Target: TfoX N-terminal domain-containing protein, from Micrococcales.

Target sequence: MDAAGEELADRVRALLTFGGDVEEKRMFGTRAFLVDGHILVGARSGGVLLVRVQEENGAALVTRPGVATAVMGPRTMGTGWLDVSPSATADDEALAFWLDVAREDASGLH

Starting antibody, VH and then VL: VH: QVQLQQSGPELEKPGASVKISCKASGYSITVGSMNWVKQSHGKSLEWIGLIYPVFDFVSYNQKFRGKATLTVDKSSSTAYMDLLSLTSEDSAVYFCARGQSVYDPEEYWGSGTPVTVSS VL: DIELTQSPAIMSASPGEKVTMTCSASSSVKRIHWYQQKSGTSPKRWIYDTSKLASGVPGRFSGSGSGNSYSLTISSVEAEDDATYYCQQRSFKSLTFGSGTKVEIK

Predicted starting complex, target first:
Amino acid sequence: MDAAGEELADRVRALLTFGGDVEEKRMFGTRAFLVDGHILVGARSGGVLLVRVQEENGAALVTRPGVATAVMGPRTMGTGWLDVSPSATADDEALAFWLDVAREDASGLH
Amino acid sequence: QVQLQQSGPELEKPGASVKISCKASGYSITVGSMNWVKQSHGKSLEWIGLIYPVFDFVSYNQKFRGKATLTVDKSSSTAYMDLLSLTSEDSAVYFCARGQSVYDPEEYWGSGTPVTVSS
Amino acid sequence: DIELTQSPAIMSASPGEKVTMTCSASSSVKRIHWYQQKSGTSPKRWIYDTSKLASGVPGRFSGSGSGNSYSLTISSVEAEDDATYYCQQRSFKSLTFGSGTKVEIK
Repeated sequence: MDAAGEELADRVRALLTFGGDVEEKRMFGTRAFLVDGHILVGARSGGVLLVRVQEENGAALVTRPGVATAVMGPRTMGTGWLDVSPSATADDEALAFWLDVAREDASGLH
Repeated sequence: QVQLQQSGPELEKPGASVKISCKASGYSITVGSMNWVKQSHGKSLEWIGLIYPVFDFVSYNQKFRGKATLTVDKSSSTAYMDLLSLTSEDSAVYFCARGQSVYDPEEYWGSGTPVTVSS
Repeated sequence: DIELTQSPAIMSASPGEKVTMTCSASSSVKRIHWYQQKSGTSPKRWIYDTSKLASGVPGRFSGSGSGNSYSLTISSVEAEDDATYYCQQRSFKSLTFGSGTKVEIK
């Protein structure tokens, strides 16, 4: 993962304040942050934030500037997975918003 | 150290509008969300809506769409709620509330702004 | 959207009694928060993340539950526990409060 991705990962780590068990896993081009075995967010190469959400919430957010459905290899994912550009997470308040969105906020996440 | 200071009591006539303020100190108002809650006399808490100032992201309880408008003035660290077209049913105490960090439920509450709508 | 139903709506207890109140969600949720409100005051965060006590909350309070069913228990009530208790579920874009349980200490 490039320097921009590692810097984003450091910022995510500093802002995540669960009362317990956030696990980090390194994957190709991604530093994933997990709660109870499920990906919450990931820091990707180029400083892109991967955000896992309920599809309905993702559909509501995907039209915002700097937000798109995630692309995993040749496949574009559904609105349950968002890629958020560096410009949309430029300051810590903006990054914190996306971490709040990613928090398990409703039943139904698999 | 975190404080939410709300504007004082309002007495208004039906059909008027009112703007309630909630001034934040001891933290950056752009972190997280600010929530507004209604409590009519002797009744339960009723969530009105929230705002994330960083993106001007606003979400309303369906019941209050068209009734309430939420804004934030970042330079004065003040959140506002406008109540439109007041009726006697809008008579209540209105609270602002927020958490200390991104994932905390509402730890900090204003003392409430009484609004009375009378003929 | 999720509805939270609290029961009982009102209960009376004598000092030293164990009190349990429930919060039922219309669909499964990951966690519930509890607030205490005394007459004429703002609500206070009391229990968060289902079972964690807020700062200054006496150890006689506990929270538990999962899925659709959650509870707040006071192991041995005291006069200062006379209040209304509200459960809450939240997401990044919404909050839901329960109807409240009023506890009257005799």

Every structure and every outcome described here is computed by a structure prediction model; no assay has measured any of it. Residues are numbered sequentially along each chain. Each round alters the best design so far, called the reference, which at first is the starting antibody.

## Round 1: VH S28→P

This change puts a proline near the start of CDR-H1, the first heavy-chain loop. It is predicted to diminish binding. In the reference, S28 only grazes target E93, so little direct contact is at stake. With P28, the model no longer places the residue confidently. Proline restricts the backbone, which may disturb the loop, though the contacts cannot confirm that. The reference stays.

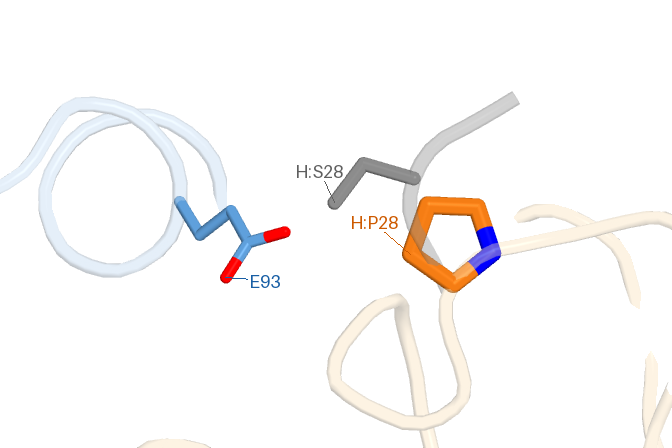
VH S28→P near target E93, with the old side chain in gray, the new one in orange and the target in blue. Throughout, dashed lines are the polar contacts of just the one model drawn; some don't hold up in repeat predictions, and the text doesn't count them.

## Round 2: VL R31→N

Here a charged residue in CDR-L1 becomes a neutral, shorter one. Predicted binding is weaker. R31 forms a salt bridge with target E104, but it also sits near target R103, which carries the same positive charge. Asparagine cannot form the salt bridge, and its own position is uncertain in the model. Losing that charge pairing probably costs more than easing the repulsion gains. The reference is unchanged.

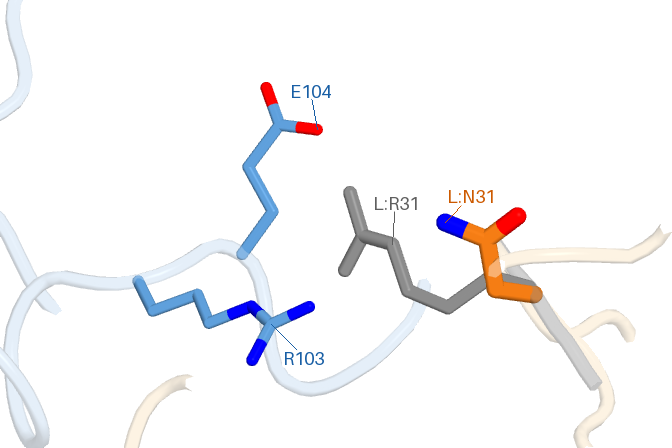
VL R31→N, laid onto the earlier design's pose, beside target R103 and E104.

## Round 3: VH Y52→V

The CDR-H2 tyrosine at position 52 is swapped for a small, greasy valine. The model expects weaker binding. Y52 does two jobs in the reference: it packs against target F97 and hydrogen-bonds to target D100. Valine has no polar group to replace that bond and offers less surface to F97, a likely reason for the loss. V52 is not confidently placed, so its new contacts are unknown. The change is dropped.

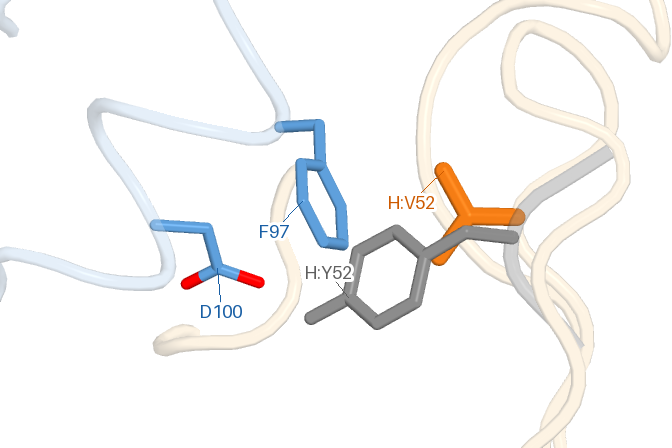
VH Y52→V, laid onto the earlier design's pose, with target F97 and D100.

## Round 4: VH Y52→H

The same position now receives histidine, which is both aromatic and polar. This, too, is predicted to diminish binding. Histidine keeps some of tyrosine's character, but its ring is smaller and has no hydroxyl. That may leave it a poor stand-in between target F97 and D100, although its placement is again too uncertain to show which contact fails. The reference still carries Y52.

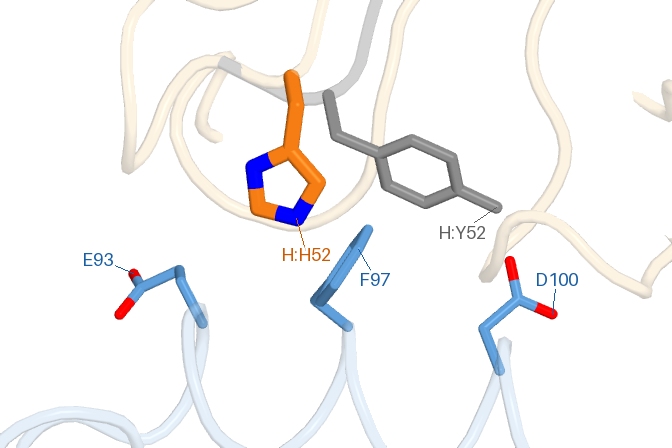
VH Y52→H, laid onto the earlier design's pose, with target E93, F97 and D100.

## Round 5: VH F55→M

Also in CDR-H2, an aromatic phenylalanine gives way to flexible methionine. The change is predicted to boost binding by a large margin. M55 still packs on target A94 and F97, as F55 did, and its backbone gains a hydrogen bond to target R64. Elsewhere, VL F92 trades target D100 for D105, and the backbone of VH Y103 loses its bond to target R103. Methionine's flexibility may suit this greasy surface better than a rigid ring. M55 enters the reference.

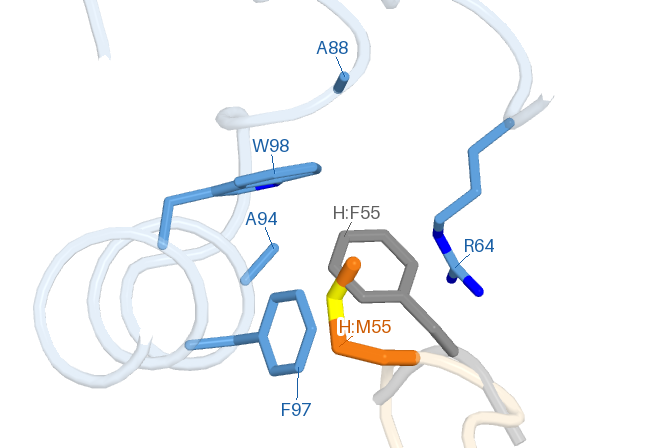
VH F55→M among target R64, A88, A94, F97 and W98.

## Round 6: VH T30→S / VL S91→I

Two changes arrive together: a slightly smaller CDR-H1 residue, and a bulky, greasy one in CDR-L3. Predicted binding is much weaker. S30 touches target E93 as lightly as T30 did. I91 leaves its slight contact with target E104 and packs on G108, while neighboring VL K93 loses its hydrogen bond to target N57. Isoleucine's bulk may crowd the loop, but the pair was not tested separately. Neither change is kept.

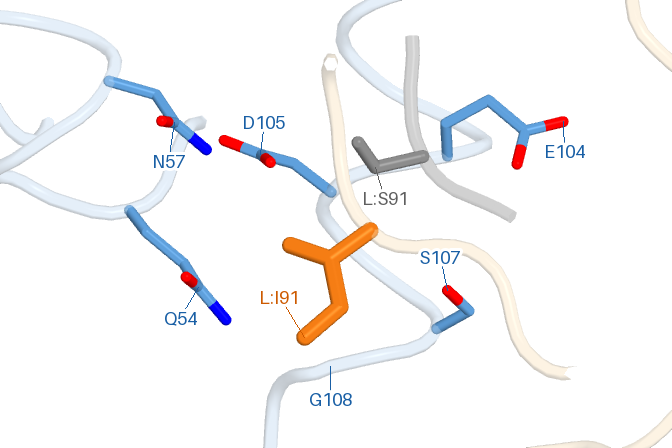
The VL S91→I part of the pair, with target Q54, N57, E104, D105, S107 and G108.

## Round 7: VH S33→R

A small CDR-H1 serine becomes a long, positively charged arginine. The model predicts stronger binding. S33 has no steady target contact, whereas R33 forms a salt bridge with target D100. VH Y103 also changes: its side chain hydrogen-bonds to the backbone of target L15, and its backbone bonds to target R103, though it no longer packs on R103. Pairing opposite charges plausibly helps. R33 joins M55 in the reference.

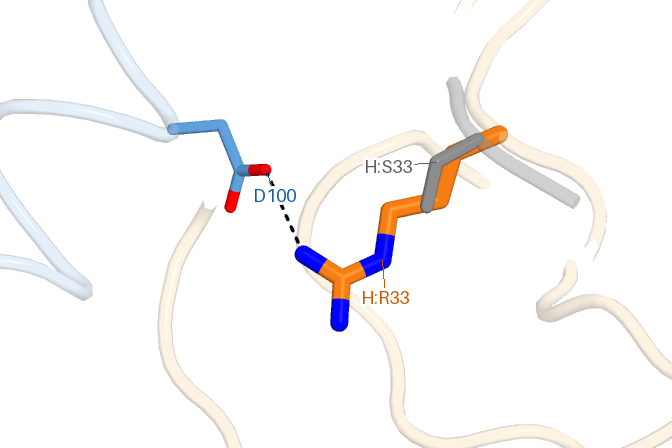
VH S33→R facing target D100.

## Round 8: VL S91→G / VL F92→N

This pair strips CDR-L3 of a small side chain and an aromatic one. The predicted loss of binding is large. F92 packs on target N57, L61, V101 and D105 in the reference, while S91 only brushes E104. Neither replacement is confidently placed. Polar asparagine is a likely poor substitute for a ring spread over so many contacts, but the shared result cannot prove which change matters more. The reference keeps S91 and F92.

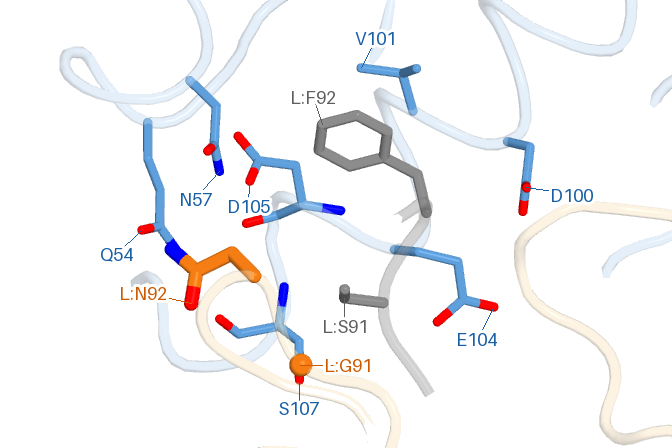
VL S91→G and F92→N, laid onto the earlier design's pose, with target Q54, N57, D100, V101, E104, D105 and S107.

## Round 9: VH S101→N

In CDR-H3, serine is replaced by a larger polar residue. Predicted binding hardly moves. Neither S101 nor N101 holds a steady target contact, which fits the flat result. Nearby, VL F92 gains packing on target D100 while VH Y103 loses packing on L99. The reference retains S101.

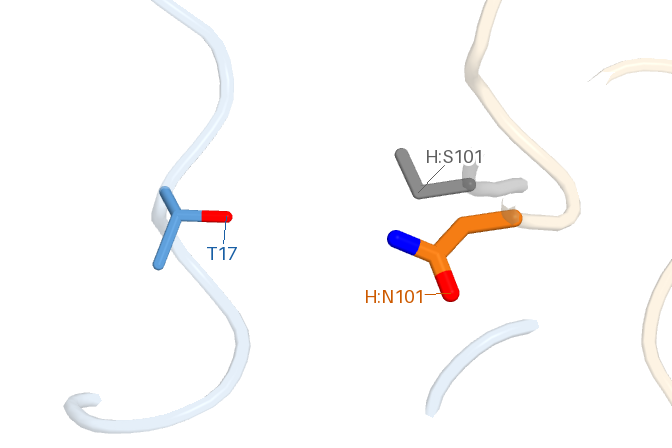
VH S101→N, with target T17.

## Round 10: VL S91→T

Position 91 of CDR-L3 is tried alone, with threonine adding one methyl group. The model sees essentially no difference. Both side chains keep the hydroxyl and touch target E104 only lightly, so so modest an increase in size appears tolerable. S91 remains.

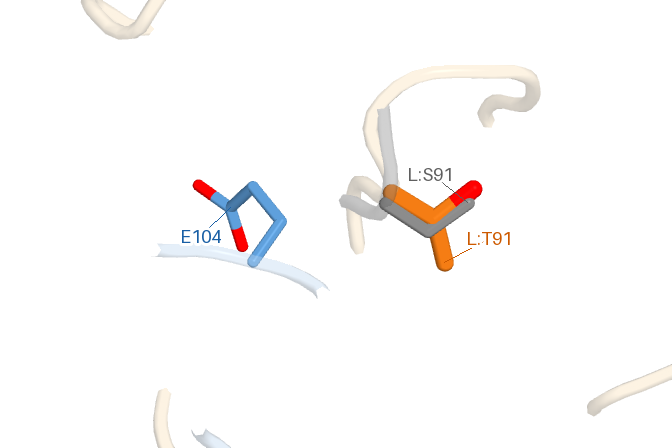
VL S91→T beside target E104.

## Round 11: VH V31→K / VH Y103→L

One change adds a positive charge in CDR-H1; the other replaces a CDR-H3 tyrosine with leucine. Together they are predicted to boost binding. K31 still packs on target E93, now with a charge opposite to that residue's. L103 gives up the side-chain bond to the backbone of target L15 and the packing on L15 and F18, but keeps L99, D100 and the backbone bond to R103. The charge match at E93 may help, yet neither change can claim the credit alone. Both enter the reference.

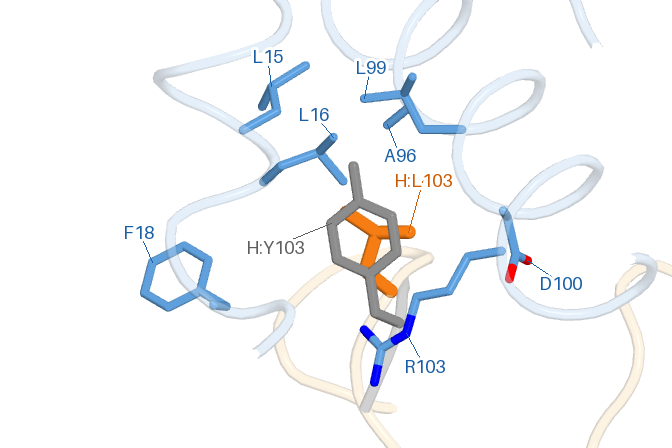
The VH Y103→L part of the pair, with target L15, L16, F18, A96, L99, D100 and R103.

## Round 12: VH V54→I

A CDR-H2 valine gains one carbon. Predicted binding is practically level. I54 still packs on target D91 and E93 but loses A94. The two side chains are alike in shape and greasiness, which probably explains the small effect. V54 stays.

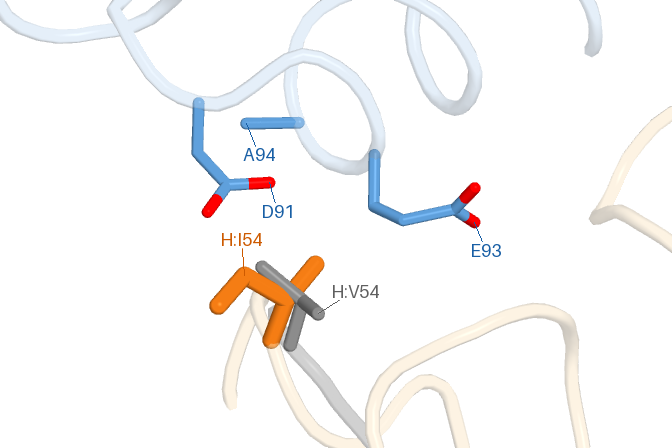
VH V54→I beside target D91, E93 and A94.

## Round 13: VH R33→Y

The arginine introduced earlier is now exchanged for tyrosine. Predicted binding is weaker. The salt bridge to target D100 disappears, and Y33 finds no steady contact in its place. VH V102 also loses target A96, and L103 loses both L99 and its backbone bond to R103, while M55 gains W98. Tyrosine's lack of positive charge is a plausible cause. The reference keeps R33.

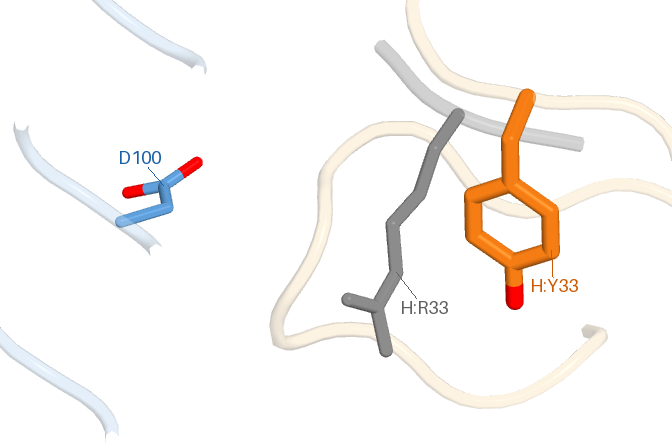
VH R33→Y near target D100.

## Round 14: VL S91→N

Position 91 in CDR-L3 takes a larger polar side chain. The outcome is about even with the reference. N91 packs on target E104 more firmly than S91 does, but the added contact brings no predicted gain. S91 is retained.

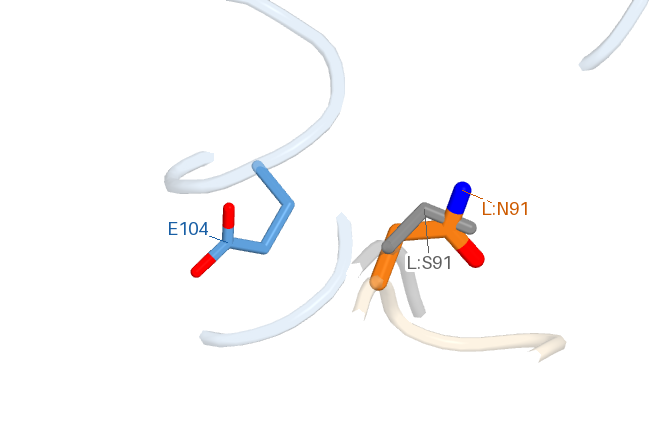
VL S91→N beside target E104.

## Round 15: VH F57→S

A CDR-H2 phenylalanine shrinks to a small polar serine. This is predicted to diminish binding. F57 packs on target F97; S57 merely skims R64. A new salt bridge between VL R90 and target D100 does not make up the difference. Losing a greasy, aromatic partner for F97 is the likely cost. F57 remains.

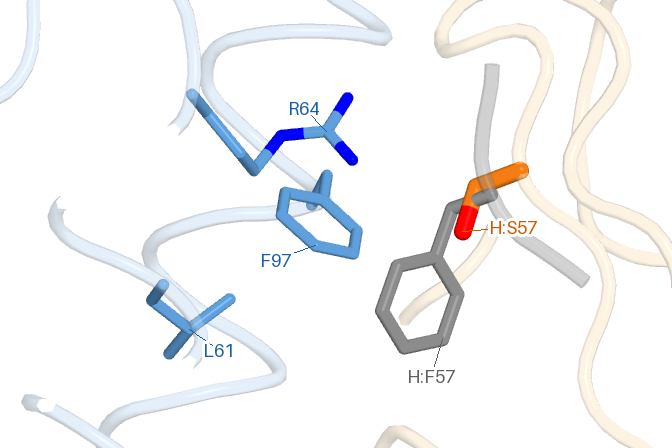
VH F57→S with target L61, R64 and F97.

## Round 16: VH E107→D

Late in CDR-H3, an acid is shortened by one carbon, keeping its charge. Predicted binding is stronger. Neither E107 nor D107 touches the target steadily, so any effect must be indirect. VH Y52 gains packing on target D100, and V102 gains a backbone bond to D100 and packing on R103. Yet R33 loses its salt bridge to D100, V102 loses A96 and L103 loses L99. These mixed shifts do not clearly explain the gain. D107 joins the reference.

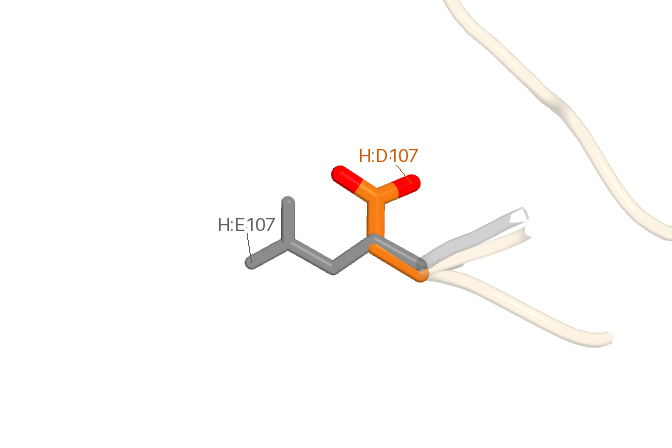
VH E107→D, with no target residue close enough to be drawn.

## Round 17: VH V54→Y / VH M55→Q

Two neighbors in CDR-H2 change at once, one to a large aromatic and the other to a polar residue. Predicted binding falls sharply. Y54 adds a hydrogen bond to target D91, and Q55's side chain bonds to the backbone of E93. However, Q55 no longer packs on A94 or W98, the whole pose shifts, and VL contacts with target D36 and D100 are lost. Polar Q55 probably suits the greasy patch poorly, but the two effects cannot be separated. The reference keeps V54 and M55.

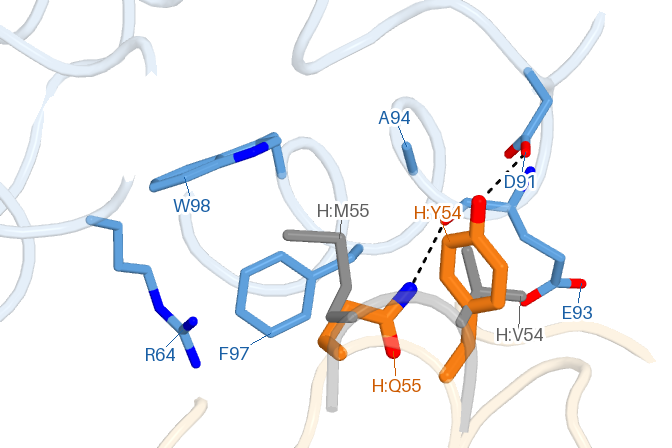
VH V54→Y and M55→Q with target R64, D91, E93, A94, F97 and W98.

## Round 18: VH S101→V

CDR-H3 position 101 now receives a greasy valine. The model predicts weaker binding. V101 packs on target D100, where S101 made only slight contact, but the pose shifts: Y52 loses its contacts with D100, and the backbone of G32 loses its bond to E93. R33 turns to a salt bridge with E104, and T30 bonds to E93. A greasy side chain against a charged acid is a plausible mismatch. S101 stays.

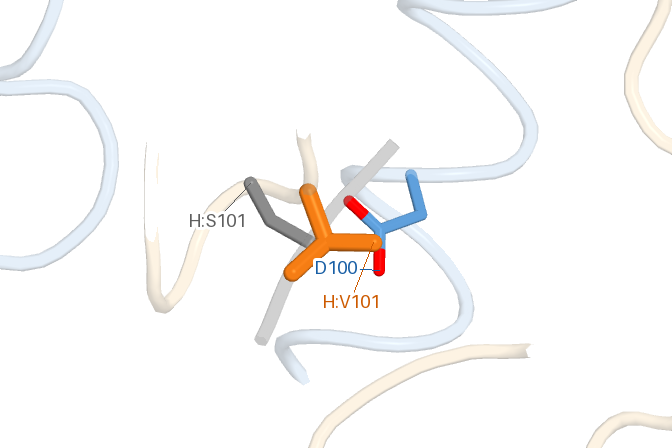
VH S101→V beside target D100.

The best design overall is therefore the reference from round 16, carrying VH V31→K, S33→R, F55→M, Y103→L and E107→D. Its predicted binding is far stronger than the starting antibody's.

Final antibody, VH and then VL: VH: QVQLQQSGPELEKPGASVKISCKASGYSITKGRMNWVKQSHGKSLEWIGLIYPVMDFVSYNQKFRGKATLTVDKSSSTAYMDLLSLTSEDSAVYFCARGQSVLDPEDYWGSGTPVTVSS VL: DIELTQSPAIMSASPGEKVTMTCSASSSVKRIHWYQQKSGTSPKRWIYDTSKLASGVPGRFSGSGSGNSYSLTISSVEAEDDATYYCQQRSFKSLTFGSGTKVEIK

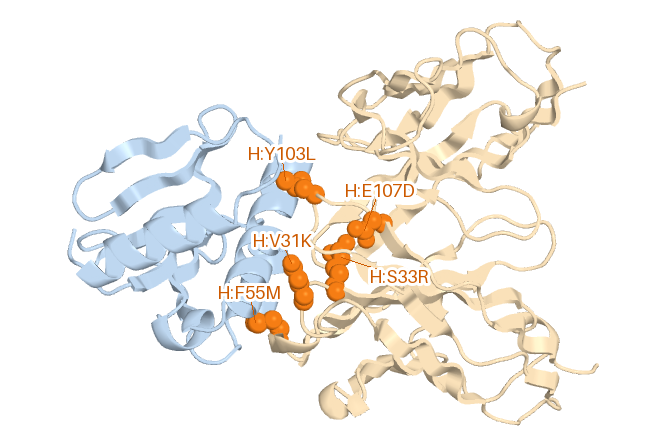
The whole final complex, with the target in pale blue, the antibody in pale orange and the changed side chains as orange spheres.

## What this target wants from a binder

The predictions favor a greasy center with polar and charged contacts around it. In CDR-H2, VH M55 and F57 cover the patch around target A94, F97 and W98. Flexible methionine is preferred to phenylalanine at 55, and serine is a poor choice at 57. A small, greasy residue suits 54. Y52 should stay, since neither valine nor histidine replaces its mix of ring and hydroxyl.

Around target E93 and D100, positive charge looks useful. R33 is favored over serine and tyrosine, although its salt bridge to D100 is absent from the final model. K31 fits the same idea, but was tested only alongside Y103→L. Position 101 tolerates small or polar residues, not valine.

On the light chain, F92 spans target N57, L61 and V101, and probably needs to remain aromatic, though its only replacement came with a second change. Position 91 accepts serine, threonine or asparagine; bulky isoleucine is suspect. R31 is better kept than neutralized. Finally, E107→D is a reminder that a residue without target contact can still matter, for reasons the model's contacts leave open.